The target is a transcriptional regulator.

Target sequence: MPEAPPPAPTGDELLKVLSALGNPHRMRIVAALMESRNYVSALARLIGMGRPLLHMHLQRLEAAGLVAGTLEVAEDGKTVKYFDVTPFFYELTPRVVAQAAATITDTTETDRTAGRSAKEEAK

Starting minibinder sequence: NRLAREYPQMYQIYMEVVMEIIQKFLSGKLSFEEFLEAMEKAKKQFEKNVKEEIEQYLEEEAEAAQQ

Backbone model:
Amino acid sequence: MPEAPPPAPTGDELLKVLSALGNPHRMRIVAALMESRNYVSALARLIGMGRPLLHMHLQRLEAAGLVAGTLEVAEDGKTVKYFDVTPFFYELTPRVVAQAAATITDTTETDRTAGRSAKEEAK
Amino acid sequence: NRLAREYPQMYQIYMEVVMEIIQKFLSGKLSFEEFLEAMEKAKKQFEKNVKEEIEQYLEEEAEAAQQ
């Protein structure tokens, strides 16, 4: 029995995901979290990155739905935030990209630039 | 010298956030007041992150000097 295909992402959703993953540090962070979920200071030591920069990257990934943070209470009563990858799946093909592009609402620059080319007809 | 390496990356992420806010405003997804509020929030969060980076750097230098 054929399964229904997963719903195609909107253009805005796909742009957010691609923007979040279009950074080598964020790709490496996802790879590290694939090995094991982790809290920020341990992940920072593992990657060799300062905690504030790592947290900024994690916020970018979380905003795109690619990782999720959960608050857990340690034995001393302190709260620790653990991050893990979400079970995201995105199929990237020319057809998917073309369909997604038709639904984009977050950018008007392409339409304006195409209509306002710097080329001038000399007469 | 970690601060010198990482500050440009922090600034790059801040600029990514700023560009997204501008694009939402230009596409009509934010009112002018919402745009101003988002820009201020992004700036304050960036300043907080930079402050924390500097504080961590100074703490690490103090611990190294005691060892």

All structures and binding effects here come from a computer model, not from measurement.

## Trial 1: Q56E

We begin on the binder's second helix with Q56E. The original Gln56 only grazes the target's Arg51 and Pro52.

Computed binding goes up. The new glutamate lies against Arg51, forms a salt bridge with it and hydrogen bonds to its backbone. Glutamine and glutamate are nearly the same size, so the gain probably comes from placing a negative charge beside a positive one. We carry Q56E forward in the best design so far.

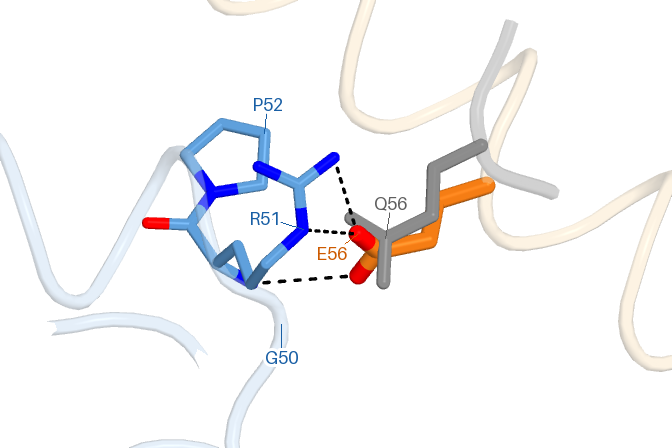
Q56E beside the target's Gly50, Arg51 and Pro52, with the old side chain in gray, the new one in orange and target residues in blue. In every panel, a dashed line is a polar contact in that particular model; only those that persist from model to model count as bonds in the text.

## Trial 2: Q45L

On the same helix, Q45L puts a hydrophobic leucine in place of Gln45, which has no lasting contact with the target.

Predicted affinity decreases, so we keep the glutamine. Leucine finds no partner either. Farther along, the binder's Glu56 gives up its hydrogen bond to the target's Arg51 backbone and leans on neighboring Pro52, but the contacts offer no clear explanation for the result.

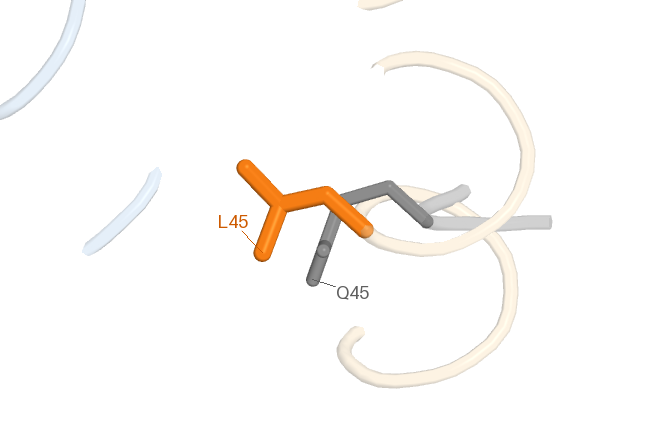
Q45L on the binder, with no target residue near enough to draw.

## Trial 3: Q9L

Now we cross to the first helix for Q9L. The binder's Gln9 hydrogen bonds to the target's His25 and rests against both that histidine and Leu53.

Here computed binding goes down sharply. Leucine still touches both residues, but its side chain cannot hydrogen bond, and the binder's Glu56 shifts as in the previous trial. The likely lesson is that filling this space is not enough: the histidine favors a polar partner.

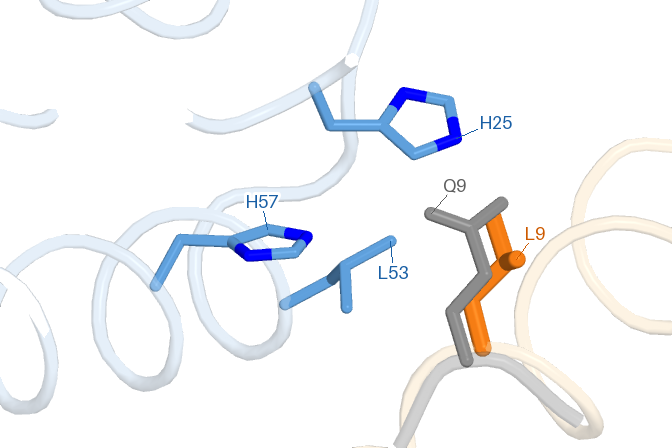
Q9L among the target's His25, Leu53 and His57.

## Trial 4: Q9L and E16R

This trial pairs Q9L with E16R, also on the first helix. In the best design so far, Gln9 bonds to the target's His25, while Glu16 makes salt bridges to the target's Arg26 and Arg60.

The result is a large decrease in predicted affinity. The binder cannot be placed reliably, so we have no new contacts to read. An arginine facing other arginines should be repelled, but Q9L is very costly alone, and we cannot tell what the charge reversal adds.

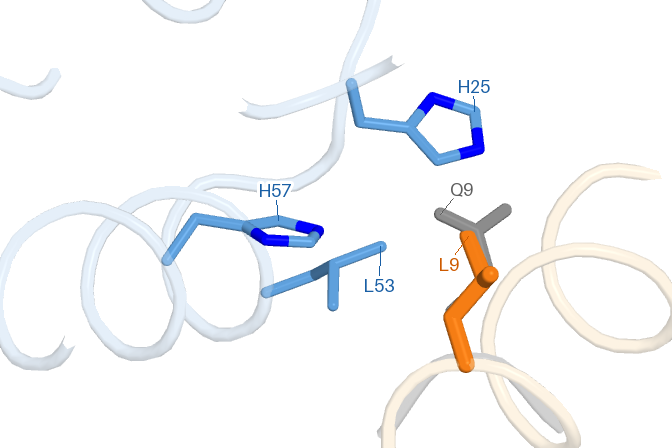
Q9L near the target's His25, Leu53 and His57, with the variant overlaid on the earlier design's pose.

## Trial 5: E6M and S27Y

Next come E6M and S27Y, toward opposite ends of the first helix. Glu6 touches the target's Met49 and Leu53 and hydrogen bonds to its backbone at Gly50. Ser27 sits against the target's Asp106 and Thr107.

Computed binding goes down a long way. Methionine keeps the contacts with Met49 and Leu53 but loses the hydrogen bond, and tyrosine touches only Asp106. The missing bond is a plausible cause, though the bulky ring may share the blame.

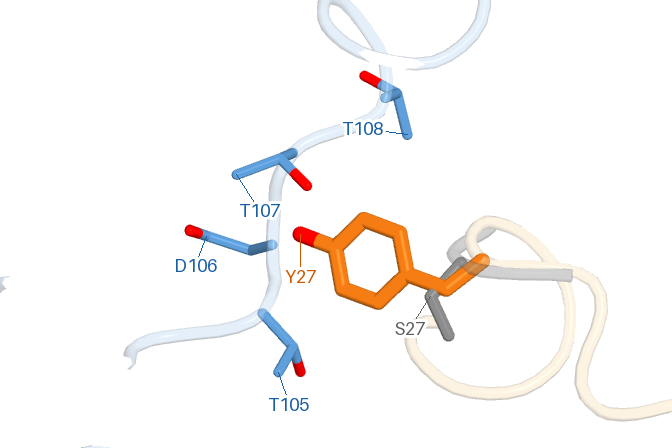
S27Y alongside the target's Thr105, Asp106, Thr107 and Thr108.

## Trial 6: E20L and E53P

With E20L and E53P we change both helices. Glu20, on the first, forms a salt bridge with the target's Arg60. Glu53, on the second, lies against the target's Pro52.

Predicted affinity decreases steeply, and no trustworthy arrangement of the complex emerges. Chemistry suggests a problem with each swap: leucine cannot make a salt bridge, and proline tends to disrupt a helix because it lacks a backbone amide hydrogen. This trial cannot separate them.

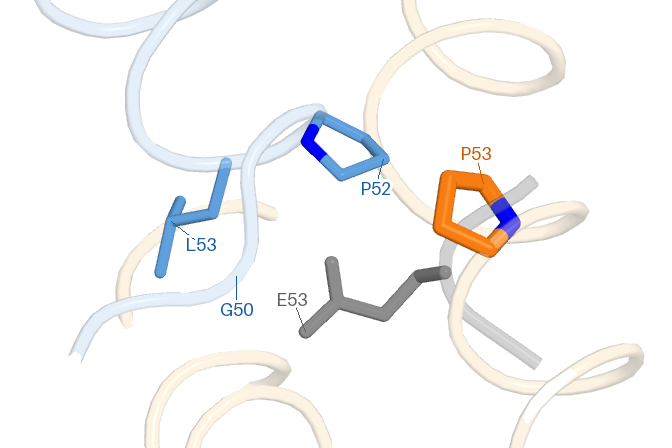
E53P near the target's Gly50, Pro52 and Leu53, with the variant superimposed on the earlier design's pose.

## Trial 7: Q9H and E16Y

What about rings on the first helix? Q9H replaces the glutamine bonded to the target's His25, and E16Y replaces the glutamate paired with the target's Arg26 and Arg60.

Computed binding goes down heavily, and the binder's position is too uncertain to interpret. Histidine can hydrogen bond, but with a different geometry from glutamine, and tyrosine offers the arginines no negative charge. Either mismatch could be responsible.

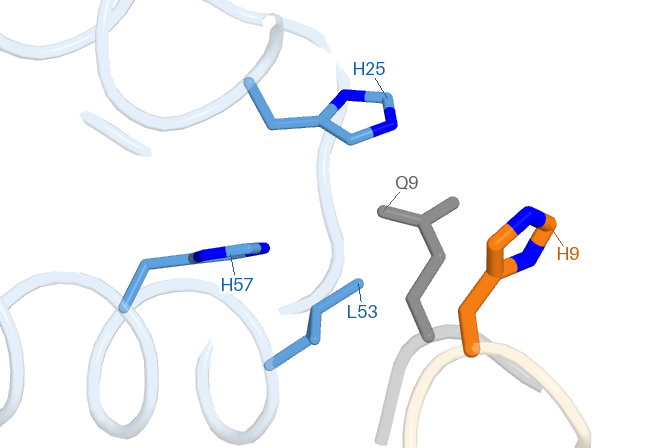
Q9H with the target's His25, Leu53 and His57, the variant being laid over the earlier design's pose.

## Trial 8: I13M and E53L

Here the swaps are I13M and E53L. Ile13, midway along the first helix, nestles against the target's Met56, His57 and Arg60, while Glu53 touches the target's Pro52.

We see a decrease in predicted affinity. Methionine keeps Met56 and His57 but loses Arg60, and leucine hardly reaches Pro52, which the binder's Met10 now contacts. The salt bridges from the binder's Glu16 to Arg26 and from its Glu20 to Arg60 also disappear. Perhaps the longer methionine unsettles those target arginines, although neither swap is tested alone.

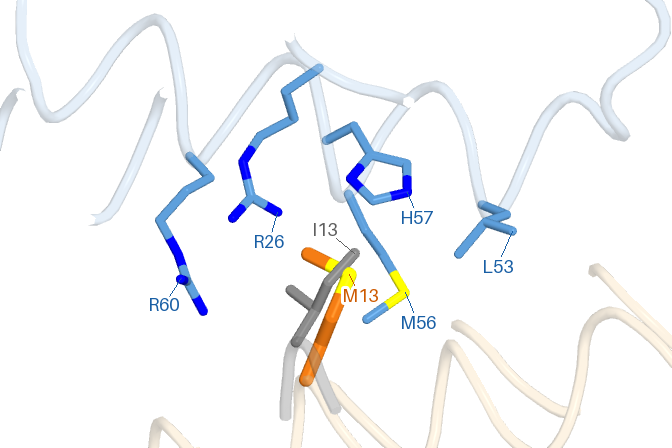
I13M among the target's Arg26, Leu53, Met56, His57 and Arg60.

## Trial 9: Q9S

Q9S keeps position 9 polar but shortens it. Recall that the binder's glutamine touches the target's Leu53 and hydrogen bonds to its His25.

With serine, computed binding goes down. Contact with Leu53 survives, but His25 is lost. New contacts elsewhere do not compensate: the binder's Arg2 meets the target's Gly50, and the binder's Lys29 forms a salt bridge with the target's Asp106. Serine costs less than leucine, yet this position seems to need reach as well as polarity.

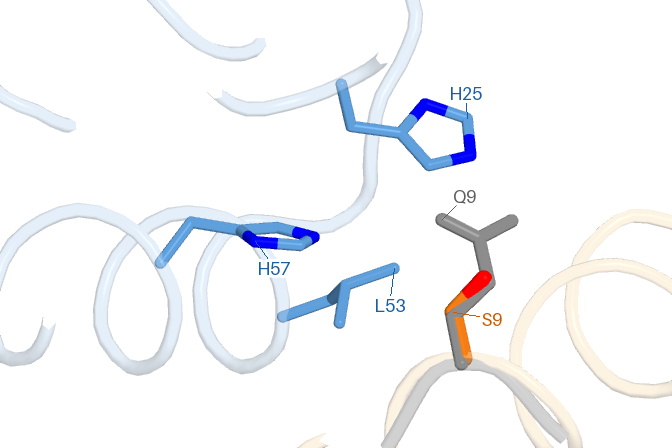
Q9S facing the target's His25, Leu53 and His57.

## Trial 10: E52D

On the second helix, E52D trims a carbon from Glu52 while preserving its charge. The glutamate rests on the target's Pro52.

Predicted affinity is essentially unchanged. Aspartate touches the same proline, which suggests that this contact does not depend on the extra length. With nothing gained, the best design so far keeps Glu52.

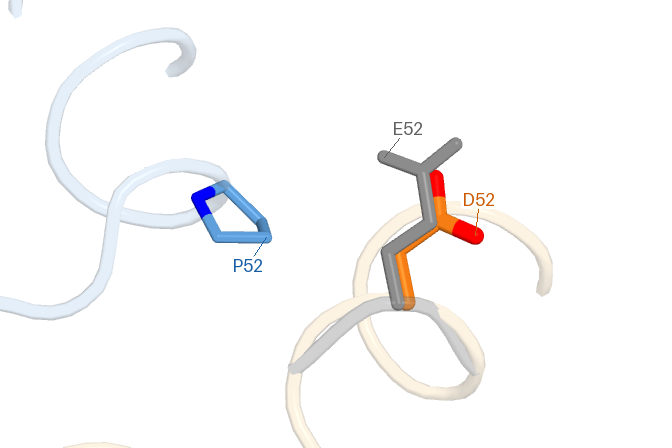
E52D next to the target's Pro52.

## Trial 11: E53I

One position along, E53I exchanges Glu53, another neighbor of the target's Pro52, for a branched hydrophobic residue.

This time predicted affinity decreases. Isoleucine still touches Pro52, and the binder's Glu56 now does too, so no lost contact accounts for the drop. One possibility is that this spot favors a polar side chain that can stay in contact with water.

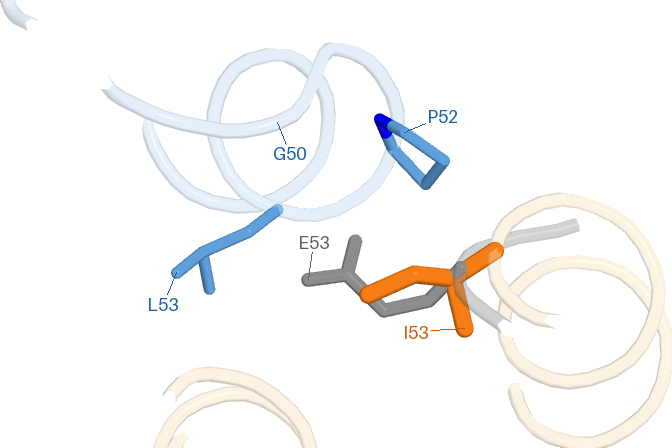
E53I beside the target's Gly50, Pro52 and Leu53.

## Trial 12: K44R and E53L

Staying on the second helix, we combine K44R with E53L. Lys44 has no regular partner on the target, and Glu53 lies against the target's Pro52.

Computed binding goes down. Arginine remains unengaged, and leucine keeps the proline contact. Meanwhile the binder's Met10 picks up Pro52, and its Glu6 lets go of the target's Met49. Since lysine to arginine is a conservative change, leucine is the likelier cause, which would fit the isoleucine result, but the pairing leaves room for doubt.

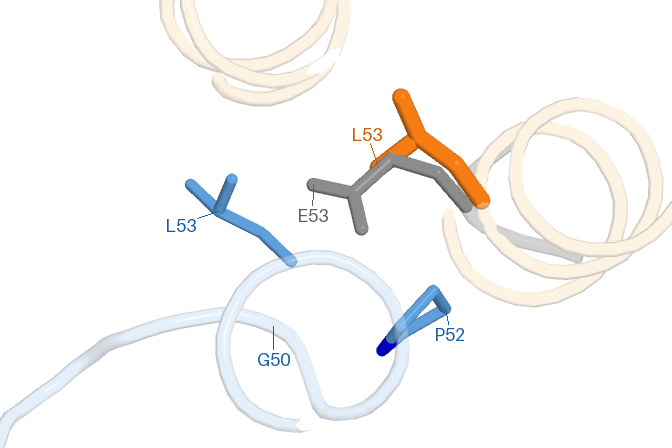
E53L near the target's Gly50, Pro52 and Leu53.

## Trial 13: E20M and E53I

Now E20M joins E53I. The residues being replaced are Glu20, with its salt bridge to the target's Arg60, and Glu53, with its contact on the target's Pro52.

Predicted affinity decreases greatly. Isoleucine stays on Pro52 and methionine lies against Arg60, but the salt bridge is gone. We have seen E53I alone, where the loss is smaller, so the extra cost points to E20M. Apparently the arginine needs an opposite charge here, and simple contact is a poor substitute.

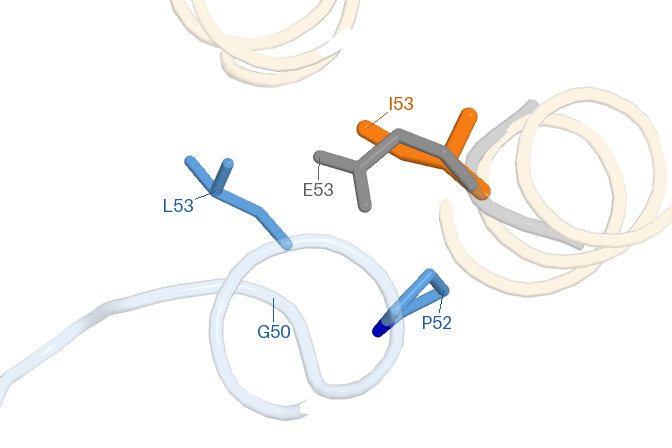
E53I with the target's Gly50, Pro52 and Leu53.

## Trial 14: S27N and E53N

S27N and E53N put an asparagine on each helix. Ser27 touches the target's Asp106 and Thr107, and Glu53 touches the target's Pro52.

Computed binding holds about level. Asn27 rests on Asp106 and hydrogen bonds to the backbone of Thr107, while Asn53 keeps the proline contact. Unless the swaps offset each other, position 53 seems able to do without its charge if it stays polar. Neither is adopted, so the best design so far still carries only Q56E.

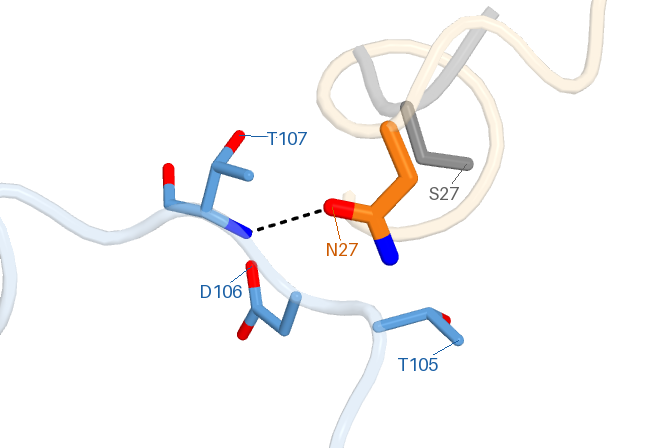
S27N alongside the target's Thr105, Asp106 and Thr107.

## Trial 15: N49T and E56F

Both N49T and E56F fall on the second helix. Asn49 touches the target's Met56. The binder's own residue 56 is the glutamate that holds the target's Arg51 through a salt bridge and a backbone hydrogen bond.

Together they send computed binding far down. Threonine touches Met56 and the target's Pro52, while phenylalanine settles on that proline and abandons Arg51. The binder's Glu53 also loses Pro52, and its Glu6 loses the target's Met49. Given the first trial, the lost charge pair probably matters, though threonine's poor fit to helices could contribute.

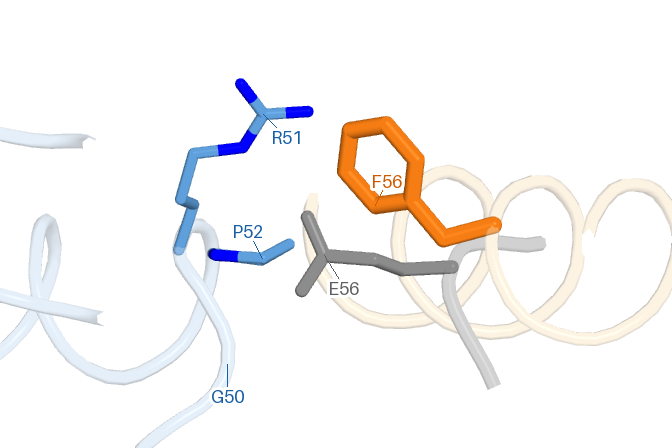
E56F beside the target's Gly50, Arg51 and Pro52.

## Trial 16: E6F

Back near the start of the first helix, E6F replaces the glutamate that touches the target's Met49 and Leu53 and bonds to its Gly50 backbone.

The swap decreases predicted affinity. Phenylalanine merely brushes Leu53. Other contacts appear: the binder's Gln9 and Glu53 hydrogen bond to the target's His57 and Leu53 backbone, respectively, and the binder's Met10 meets the target's Pro52. They seem not to make up for the lost grip on the Gly50 loop, where phenylalanine's ring cannot replace the hydrogen bond.

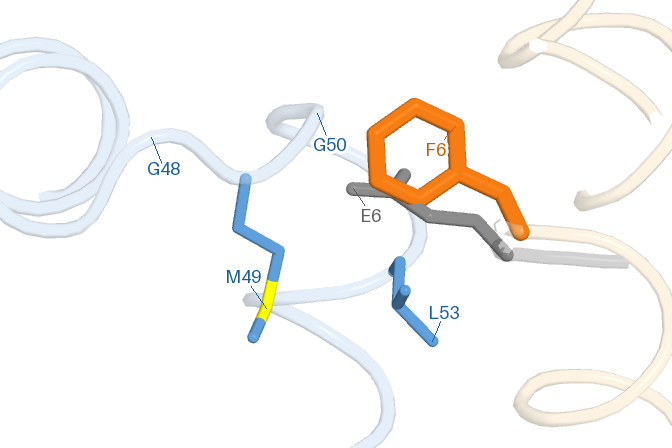
E6F near the target's Gly48, Met49, Gly50 and Leu53.

## Trial 17: E20Y

E20Y changes only Glu20, the first-helix residue that forms a salt bridge with the target's Arg60.

Computed binding goes down by a wide margin. The binder shifts on the target, leaving tyrosine in faint contact with the target's Glu109. The binder's Arg2 reaches the target's Gly50, but the bridge from the binder's Glu16 to the target's Arg26 breaks. Taken with the methionine result, this suggests that the charge at position 20 is an important anchor.

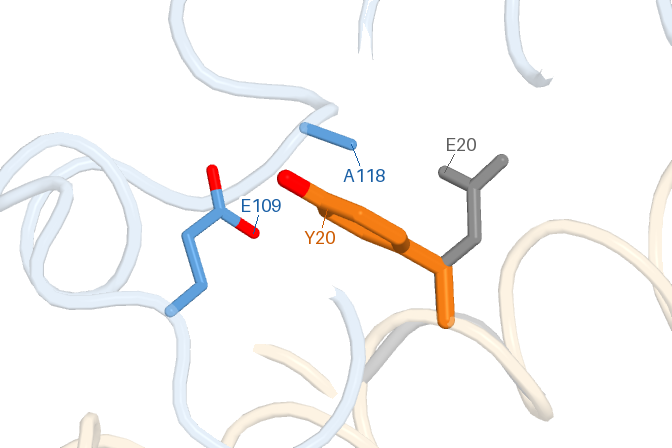
E20Y with the target's Glu109 and Ala118, the old binder being overlaid on the new pose.

## Trial 18: E6W and I13V

On the first helix, E6W enlarges one side chain and I13V shrinks another. Glu6 bonds to the target's Gly50 backbone and touches its Met49 and Leu53. Ile13 fits against the target's Met56, His57 and Arg60.

There is a steep decrease in predicted affinity. Tryptophan touches only Gly50, without a hydrogen bond, and valine keeps Met56 and Arg60 but falls short of His57. The binder's Glu56 adds contact with the target's Pro52. Each swap sacrifices something, so both may contribute.

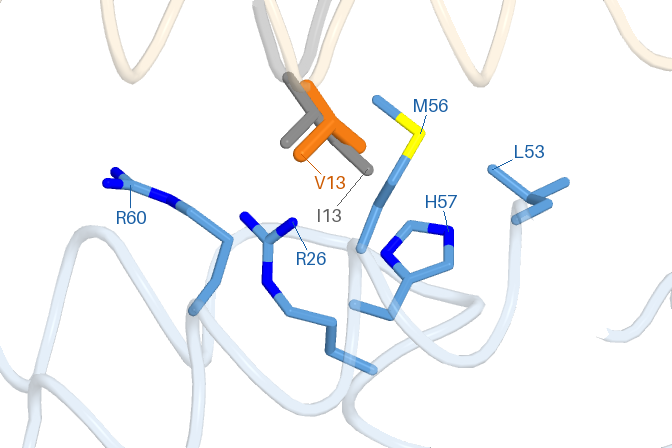
I13V among the target's Arg26, Leu53, Met56, His57 and Arg60.

## Trial 19: L26Y and N49Y

L26Y and N49Y place a tyrosine on each helix. Leu26, late in the first, makes a backbone hydrogen bond with the target's Thr107. Asn49, on the second, touches the target's Met56.

Predicted affinity increases, and both swaps are carried forward. Tyr49 spreads across the target's Pro52, His55, Met56 and Gln59 and hydrogen bonds to that glutamine, whereas Tyr26 only skims the target's Arg112. Elsewhere, the binder's Arg2 gains the target's Gly50, Glu6 loses the target's Met49, and Glu56 trades its bond to the target's Arg51 backbone for contact with Pro52.

Tyr49 looks like the main contributor, with a ring to cover the helix surface and a hydroxyl for its polar edge. Still, the swaps arrive together, so we cannot assign the credit.

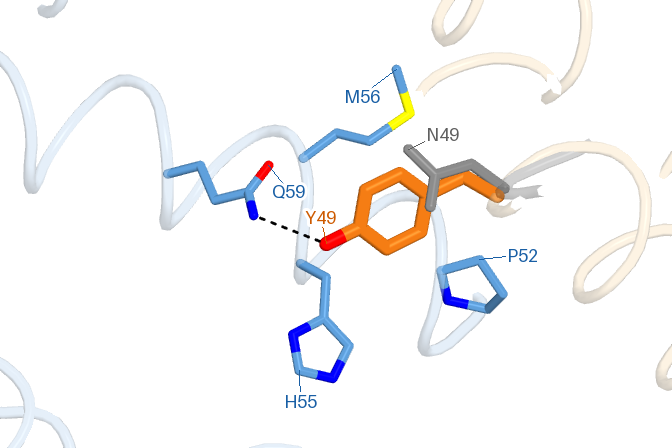
N49Y against the target's Pro52, His55, Met56 and Gln59.

## What the target favors

The best design overall carries L26Y, N49Y and Q56E. Its predicted affinity is far higher than that of the starting design, and its interface is modelled with confidence.

Final sequence: NRLAREYPQMYQIYMEVVMEIIQKFYSGKLSFEEFLEAMEKAKKQFEKYVKEEIEEYLEEEAEAAQQ

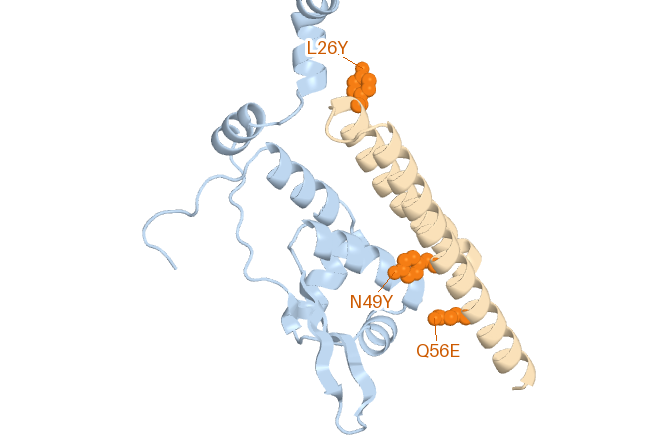
The whole final complex, with the target in pale blue, the binder in pale orange and the side chains changed by L26Y, N49Y and Q56E as orange spheres.

So what do the predictions favor? First, negative charges facing the target's arginines: the binder's Glu16 for Arg26 and Arg60, its Glu20 for Arg60, and its Glu56 for Arg51. Second, polar side chains long enough to hydrogen bond, with Gln9 reaching the target's His25 and Glu6 reaching the target's Gly50 backbone.

Third, they favor close packing along the target helix that carries Met56, supplied by the binder's Met10, Ile13 and Tyr49, though that tyrosine is tested only alongside Tyr26. The binder's Lys29 also pairs with the target's Asp12, but like Met10 it is never varied. There appears to be room for aspartate at binder position 52 and for asparagine at 27 and 53 together.

The predictions argue against removing the acids that face the arginines, changing Gln9, or putting hydrophobic residues at binder positions 6, 45 and 53, and more tentatively against reshaping Ile13. They favor a binder that adds contact surface while keeping its salt bridges and key hydrogen bonds intact.